# Reading a minibinder's interface, side chain by side chain

The starting design was a helical minibinder of 94 residues, set against a BD-FAE-like domain-containing protein from Lactobacillaceae.

Target sequence: MQTVTYKTTDRTQIQGSFWKTPENSDKPTIIYIHGGGLIFGNRDDLPQAYIDLFLKSGYSVFTLDYLLAPESPFSAIIESLRAGVKYFLNHFDDLNLPNNHYVLFGRSAGAYLSMQLMAGGLPEFPEAFIDFYGFESLLASNLLKPNALYSSYPTVNKAEVKQLVNNSPISHSSYEERFLIYVYARQTANWQEMIFKRNETELKISPNTLKTQFPPTYMCQSNSDPDVPFINSIMLKAKLPDAKLIPVTSKDHDFDRTVTPESLTIYKGVIEWLNNLTR

Starting binder: GKEEAIEEFMETVEAGVRRVRRHHYVEDDTADLLKEILRILFELVVYAVSDQDVNRILSPFMVEILKDLMVDPDLGDLIDEMVDEMRARARRLR

Modelled complex:
């Protein structure tokens, strides 16, 4: 593993972590985008056991930090991710890779952000998209209301949130440091206000782009997901010409947080699907 | 088999959508999206391993989100009808 540092358009430094497969392979690199509601998380949240499965199968892995809300607005968050993808596309030879082909893999908010990257345009589209329990839109009507799961947590007030929010942009954080900001956002329906500033909004992916440019997509989601409604994956699959949806029997949003025989089997299924895409 | 059951269900969906469209304007893209969502839902129900999984897939929470997406009250009633059809048809297959 090596740490990569690159700058955004506005000269903010962002880090990524890169694992080169030990296999002699020309397979695409997995570019991983972490979750955390655009509010928390970092590039290191993907368990090593899953990374090892990709590496053993001939897929290098590149995991990205990105700027976080509410310290940074949505446009800056997206640009920080775009900078990471552009770095990969332009510097793959510095990573000792034979090509710059890639797959986008996102969990939760990371899957949403992957779709927003594709909606805003990339110099080259990924060969595949892996969507683990992602939001399709943050402006869906049910997400504009207090969430039942997060309403069951102790009430978080604005003063507590203010103490956790930094005075300057951040691009690397943990669940433990910032989860209460996310609880507040989802309890009070202030999530969109924290992300979309100064009349910002999310991009819509045109029906033509979905039909003609969107890559083959593999989706996994808990059928009882209390954070992201399972219908989101169904709606996305309904719009895509080439998508597979694997429901997971679970009450948890992040069914793969802990490495288990079951979660390893899910990742092996992803790899099997990736291996067969060229057929 | 299961594939035949899915196609028979989709004939019911098509008839239901035509019935709503006789009295209300529904955009082609909206109708197509709803039909495809209902097909995906029934496929998941047909291949579900237990009644508990069927109840998770067809939860009231998920049905309400789908109805909110469609907005039109007559599409909402159609969705309720089709969810009832899914449950009945899935029970006959088991």
């Amino acid at each position: 593993m090596q740490t990569v540092t690159y700058k955004t358009t506005d000269r903010t430094q962002i880090q990524g972590s890169f694992w080169k497969t030990p296999e002699n392979s020309d397979k695409p690199t997995i570019i991983y985008i972490h979750g955390g509601g655009l509010i928390f998380g970092n590039r290191d949240d993907l368990p090593q056991a899953y990374i090892d499965l990709f590496l053993k199968s001939g897929y290098s892995v590149f995991t990205l930090d990105y700027l976080l809300a509410p310290e940074s607005p949505f446009s800056a968050i997206i640009e920080s991710l775009r900078a990471g993808v552009k770095y990969f596309l332009n510097h793959f030879d510095d990573l000792n890779l034979p090509n710059n082909h890639y797959v986008l893999f996102g969990r939760s908010a990371g899957a949403y952000l992957s779709m927003q990257l594709m909606a805003g345009g990339l110099p080259e589209f990924p060969e595949a998209f892996i969507d683990f329990y992602g939001f399709e839109s943050l402006l869906a009507s049910n997400l504009l209301k207090p969430n039942a799961l997060y309403s069951s947590y102790p009430t978080v007030n604005k003063a507590e949130v203010k103490q956790l929010v930094n005075n300057s942009p951040i691009s690397h954080s943990s669940y433990e440091e910032r989860f209460l900001i996310y609880v507040y956002a989802r309890q009070t329906a202030n999530w969109q206000e924290m992300i979309f500033k100064r009349n910002e909004t999310e991009l819509k992916i045109s029906p033509n782009t979905l039909k003609t440019q969107f890559p083959p997509t593999y989706m996994c989601q808990s059928n009882s997901d209390p954070d992201v409604p399972f219908i989101n994956s169904i709606m996305l699959k309904a719009k895509l010409p080439d998508a597979k949806l694997i429901p997971v029997t679970s009450k948890d949003h992040d069914f793969d947080r802990t490495v288990t025989p079951e979660s390893l089997t899910i990742y092996k299924g992803v790899i099997e699907w990736l291996n067969n895409l060229t057929r | 088999g299961k594939e035949e059951a899915i196609e028979e269900f989709m004939e019911t969906v098509e008839a239901g959508v035509r019935r709503v469209r006789r009295h209300h304007y529904v955009e082609d893209d909206t109708a197509d999206l709803l039909k495809e969502i209902l097909r995906i839902l029934f496929e998941l129900v047909v291949y579900a391993v237990s009644d508990q999984d069927v109840n998770r897939i067809l939860s009231p929470f998920m049905v309400e989100i789908l109805k909110d997406l469609m907005v039109d009250p007559d599409l909402g009633d159609l969705i309720d009808e089709m969810v009832d059809e899914m449950r009945a048809r899935a029970r006959r297959l088991r």

The binder's helices 2 and 4 lay against a largely hydrophobic stretch of the target, from Pro229 to Lys239. Helix 3 reached the target's loop residues Asn223 and Thr249.

All structures and outcomes here were computed, and none was confirmed by experiment. Each step mutated the best design so far, called the parent, and was compared with it.

## Along the target helix

The first step changed binder isoleucine 40 to tryptophan, in helix 2. The isoleucine had nestled against the target's Ile234, Lys237 and Ala238. This binder was predicted to underperform the parent by a wide margin. It could not be placed reliably on the target, perhaps because the bulky indole ring did not fit so snug a site.

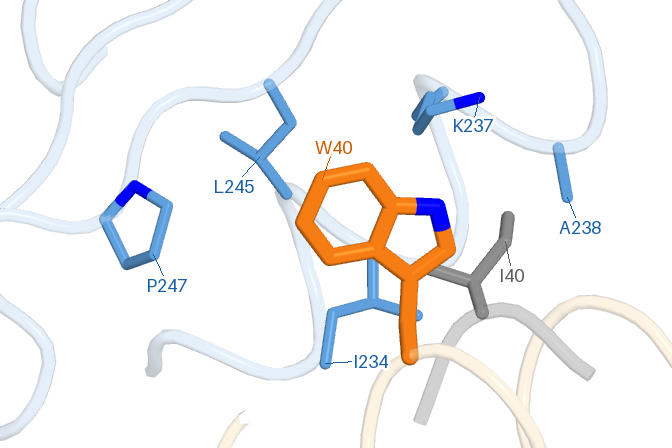
Isoleucine 40 to tryptophan near target Ile234, Lys237 and Ala238, with the old side chain gray, the new one orange and target residues blue. These views use one predicted model apiece and draw its polar contacts as dashes; the description keeps to bonds found in a majority of the models.

Next came leucine 69 to tyrosine, in helix 4, where the leucine had rested on the target's Met235. Relative to the parent, the mutation greatly raised predicted affinity, and it was kept. Tyr69 still lay on Met235, and aromatic rings often pair well with methionine sulfur. The whole binder may also have seated better: its Leu33 gained contact with target Ala238, its Leu41 met Ile231, and its Arg56 hydrogen-bonded to Ser224.

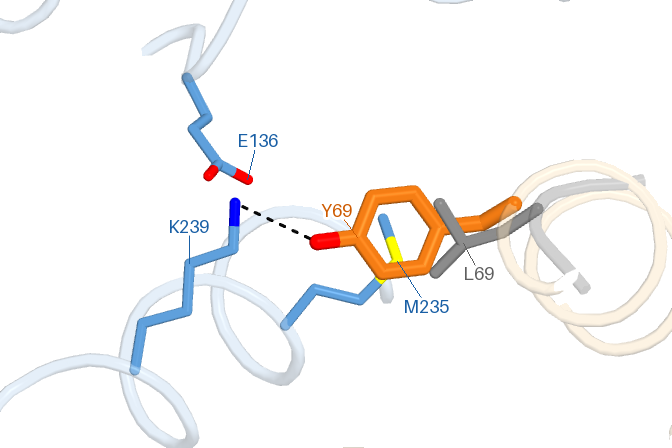
Leucine 69 to tyrosine, with target Glu136, Met235 and Lys239.

Mutating binder isoleucine 65 to histidine replaced a side chain that touched the target's Asn142, Pro229 and Ile231. Modelled affinity turned out much lower. The histidine hydrogen-bonded to Asn142 and stayed on Ile231 but left Pro229, while binder Leu41 and Met62 lost contact with target Ile231 and Pro229, respectively. The new bond apparently could not repay the lost packing.

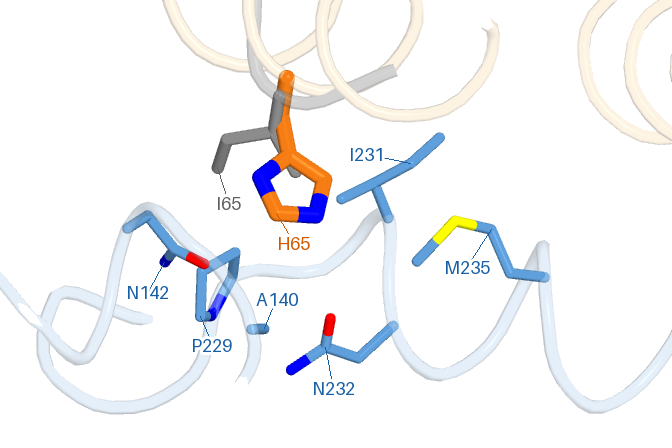
Isoleucine 65 to histidine, with target Asn142, Pro229 and Ile231.

## The target loops and the flank of helix 4

One step paired arginine 56 to isoleucine, in helix 3, with leucine 66 to isoleucine, in helix 4. The arginine had hydrogen-bonded to the target's Ser224, and the leucine had only grazed Ile231 and Met235. Predicted binding worsened. Binder Ile56 leaned on target Asn223, Ile66 met Ile231, and Ile65 reached Met235. Losing the loop hydrogen bond was a plausible cause, though neither mutation was tried alone.

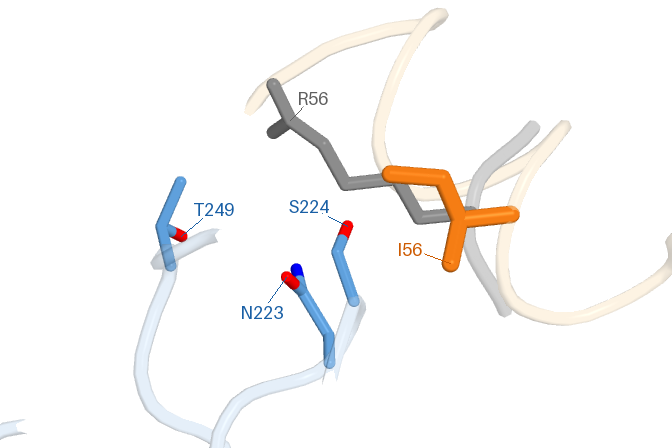
Arginine 56 to isoleucine, with target Asn223, Ser224 and Thr249.

Aspartate 68 to isoleucine altered a helix 4 residue that just brushed the target's Ser141. The computed effect on binding was strongly unfavorable, and no dependable bound arrangement emerged. So faint an original contact did not explain the loss.

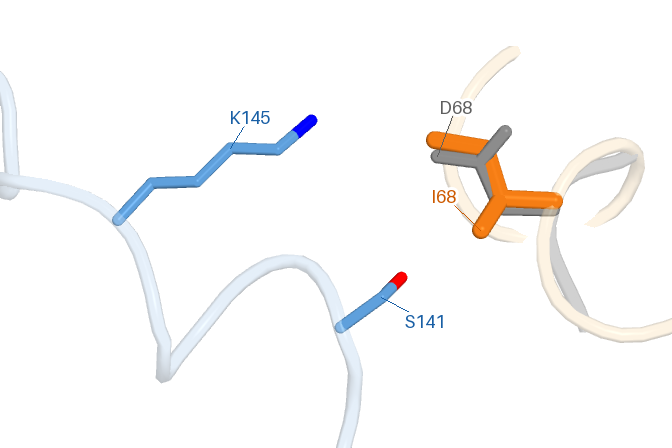
Aspartate 68 to isoleucine, overlaid on the parent's pose, with target Ser141 and Lys145.

Arginine 56 to asparagine again replaced the binder's hydrogen-bond partner for target Ser224. This variant was predicted to outbind the parent and took its place. Asn56 hydrogen-bonded to target Asn223 and sat against both Asn223 and Ser224, while binder Asp53 gained packing against Thr249. A short polar side chain probably suited this loop better than a long, flexible one.

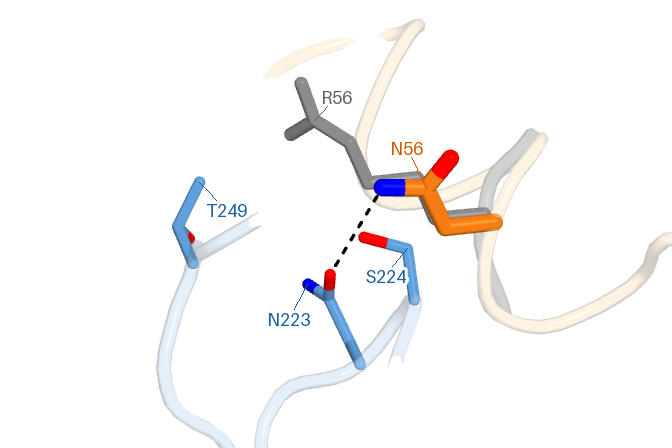
Arginine 56 to asparagine, with target Asn223, Ser224 and Thr249.

Leucine 66 to proline and tyrosine 69 to phenylalanine came together in helix 4. The leucine had skimmed the target's Ile231 and Met235. The tyrosine lay on Met235 and, in this parent, also hydrogen-bonded to Lys239. Against that baseline, the pair sharply lowered predicted affinity. Neither new residue kept a steady hold on the target, and binder Leu33, Leu41 and Phe61 lost contacts too. Proline may have distorted the helix, but its effect could not be separated from removal of the tyrosine hydroxyl.

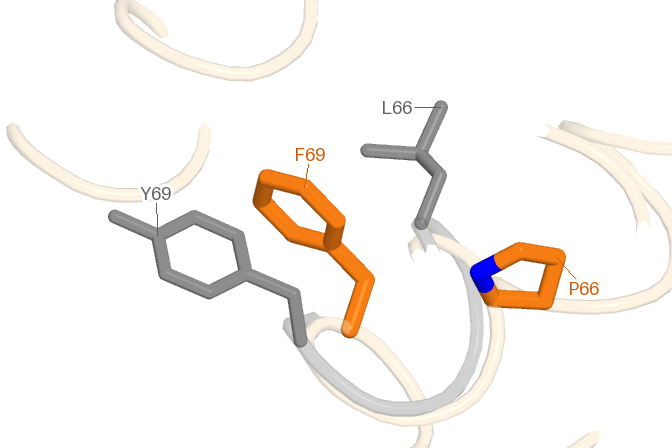
Tyrosine 69 to phenylalanine and leucine 66 to proline, with the parent overlaid on the new pose and no target residue near enough to draw.

## Around the rim

Leucine 33 to aspartate put a charge where helix 2 had touched the target's Ala238 and Lys239. Expected affinity was essentially unchanged. The aspartate hardly reached Ala238, and binder Tyr69 lost its hydrogen bond to Lys239, suggesting that neither that bond nor the leucine's packing was essential.

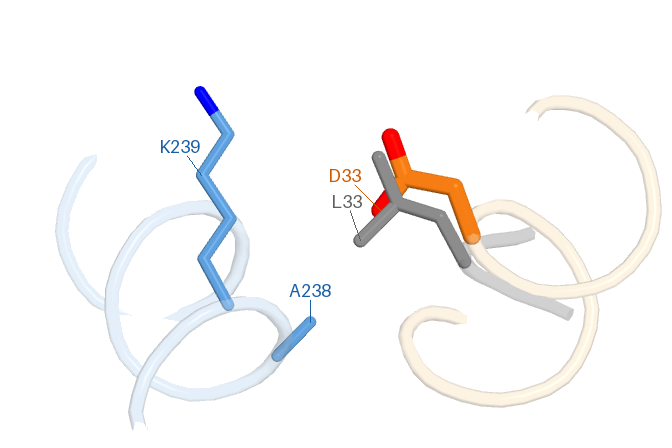
Leucine 33 to aspartate, with target Ala238 and Lys239.

Proline 73 to aspartate changed a helix 5 residue with no lasting target contact. Predicted binding held, and the parent stayed. The aspartate was likewise out of contact, which probably explained the indifference.

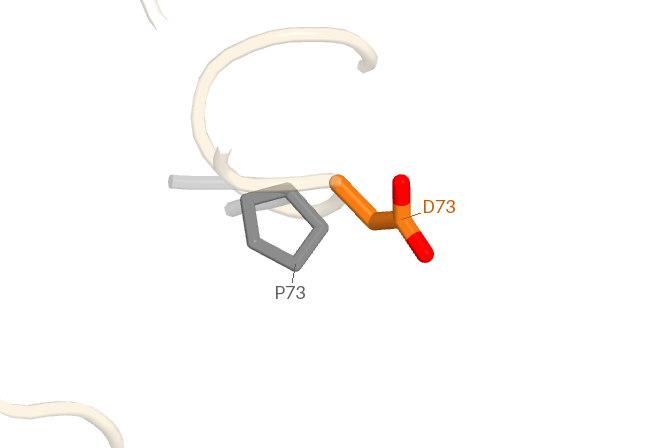
Proline 73 to aspartate, with no target residue near enough to draw.

## The hydrophobic patch from Pro229 to Met235 of the target

Isoleucine 65 to glutamate returned to the binder position touching target Asn142, Pro229 and Ile231. The predicted effect on binding was unfavorable. Glutamate kept Ile231, hydrogen-bonded to Asn142 and formed a salt bridge with target Lys145. Like histidine, however, it left Pro229, and binder Leu41 came off Ile231. Lost packing again seemed to outweigh polar gains.

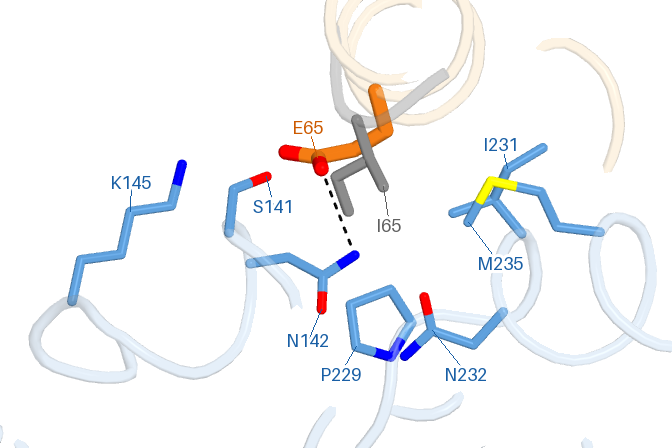
Isoleucine 65 to glutamate, with target Asn142, Lys145, Pro229 and Ile231.

The next step combined binder leucine 41 to methionine with methionine 62 to asparagine. The leucine had contacted the target's Ile231 and Ile234, and the methionine Phe230 and Ile231. The double mutant was predicted to outbind the parent, and both mutations were carried forward. Met41 kept the leucine's partners. Asn62 gave up Phe230 but stayed against Ile231 and hydrogen-bonded to its backbone. That bond may have helped, as may methionine's flexibility, but neither mutation was isolated.

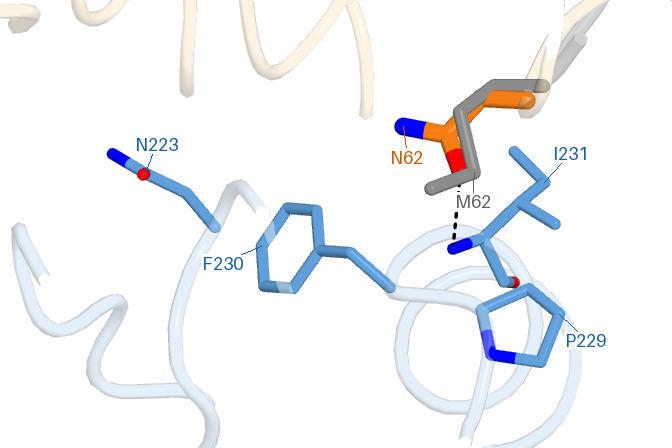
Methionine 62 to asparagine, with target Pro229, Phe230 and Ile231.

Phenylalanine 61 to glutamate removed a helix 4 ring that had rested on the target's Pro229. Computed affinity stayed near the parent's baseline, and the mutation was not kept. Glutamate made only glancing contact with Pro229, while binder Ile57 picked up target Phe230, possibly compensating.

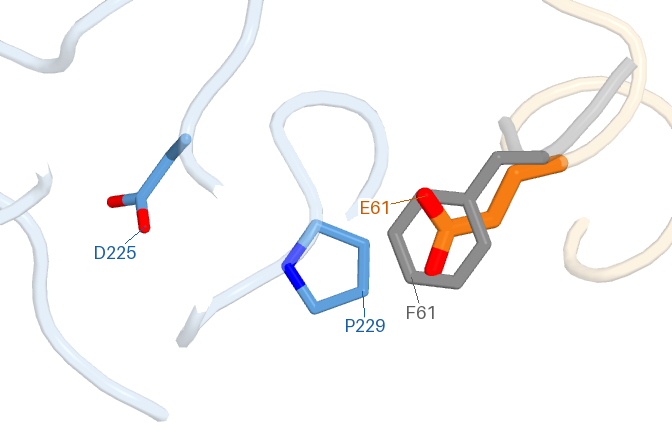
Phenylalanine 61 to glutamate, with target Asp225 and Pro229.

Isoleucine 37 to tryptophan enlarged a helix 2 residue lying on the target's Met235. Predicted affinity came out lower. Tryptophan still touched Met235, but binder Leu33 lost target Ala238 and Lys239, and Tyr69 lost its hydrogen bond. Similar losses had been tolerated with aspartate at 33, so here they may have signalled broader crowding by the large ring.

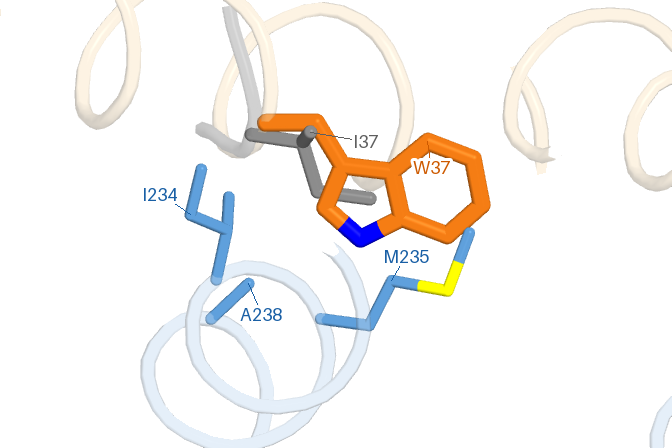
Isoleucine 37 to tryptophan, with target Ile234, Met235 and Ala238.

## Outside the contact surface

Lysine 2 to valine, in helix 1, came with valine 71 to glycine, in a binder loop. Neither original residue had steadily touched the target. Modelled binding held, and the parent was retained. The replacements formed no stable contacts either, presumably leaving the interface undisturbed.

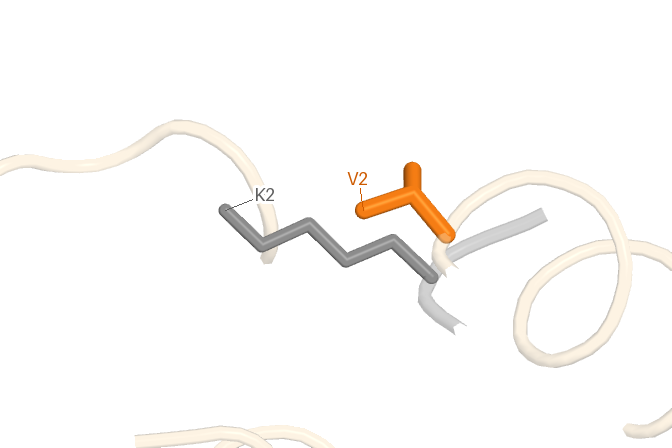
Lysine 2 to valine, with no target residue within drawing range.

Histidine 23 to asparagine changed another helix 1 residue without a regular target partner. Its predicted effect on binding was negligible, and it was not adopted. Asparagine also stayed clear of the target.

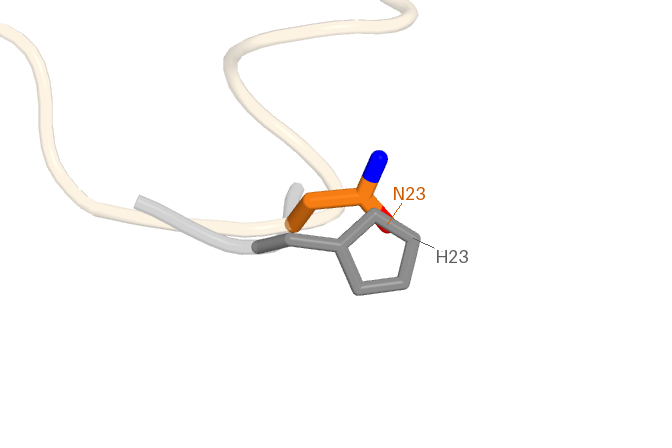
Histidine 23 to asparagine, with no target residue close enough to show.

## Beside the target's Pro229 and Ser224

Isoleucine 65 to serine shrank the binder side chain facing target Asn142, Pro229 and Ile231. This variant roughly matched the parent in predicted binding and did not replace it. Serine kept only Pro229, but binder Phe61 gained target Pro226, and Asn62 packed against Phe230 and hydrogen-bonded to its backbone. A small residue may have let its neighbors adjust where histidine and glutamate had not, although those were tried before Met41 and Asn62 were present.

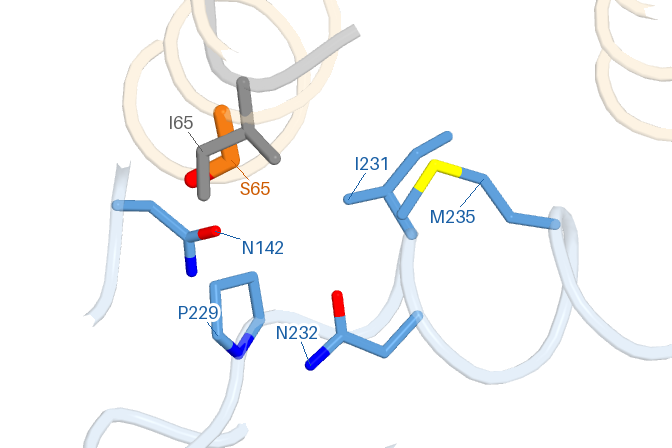
Isoleucine 65 to serine, with target Asn142, Pro229 and Ile231.

Asparagine 56 to serine shortened the binder residue that had hydrogen-bonded to target Asn223 and touched Ser224. The mutation kept predicted affinity at about the parent's level, and asparagine stayed. Serine rested against Asn223 and hydrogen-bonded to Ser224, consistent with a loop that suited compact polar partners.

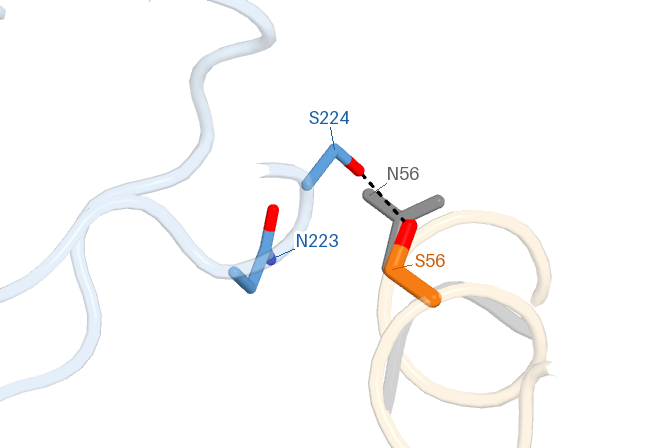
Asparagine 56 to serine, with target Asn223 and Ser224.

## The interface as a whole

The best design carried leucine 69 to tyrosine, arginine 56 to asparagine, leucine 41 to methionine and methionine 62 to asparagine. Its interface was confidently modelled, and its predicted binding was far better than the start's.

Final binder: GKEEAIEEFMETVEAGVRRVRRHHYVEDDTADLLKEILRIMFELVVYAVSDQDVNNILSPFNVEILKDYMVDPDLGDLIDEMVDEMRARARRLR

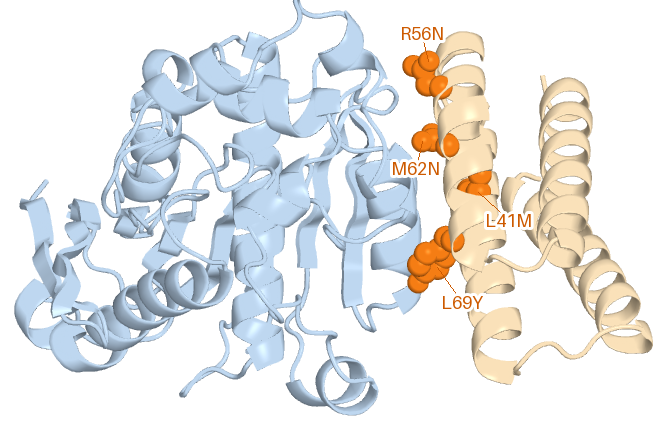
The final complex, with the target pale blue, the binder pale orange and side chains that differ from the start as orange spheres.

The predictions favored a binder that covered the target's Phe230, Ile231, Ile234 and Met235 with medium-sized hydrophobic side chains at positions 37, 40, 41 and 44, although 44 was never varied. Tyrosine at 69, lying on Met235, gave the largest gain, and Met41 with Asn62 was favored as a pair. Opposite the target's Asn223 and Ser224, position 56 did best with a short hydrogen-bonding residue, asparagine or serine. Position 65 accepted isoleucine or, in the final background, serine, both of which kept contact with target Pro229.

Binder positions 33 and 61 tolerated a negative charge, and the changes away from the interface mattered little. The predictions argued against tryptophan at 37 or 40, histidine or glutamate at 65, isoleucine at 68, isoleucines at 56 and 66 together, and proline at 66 combined with phenylalanine at 69. They favored new hydrogen bonds only where the surrounding packing largely survived.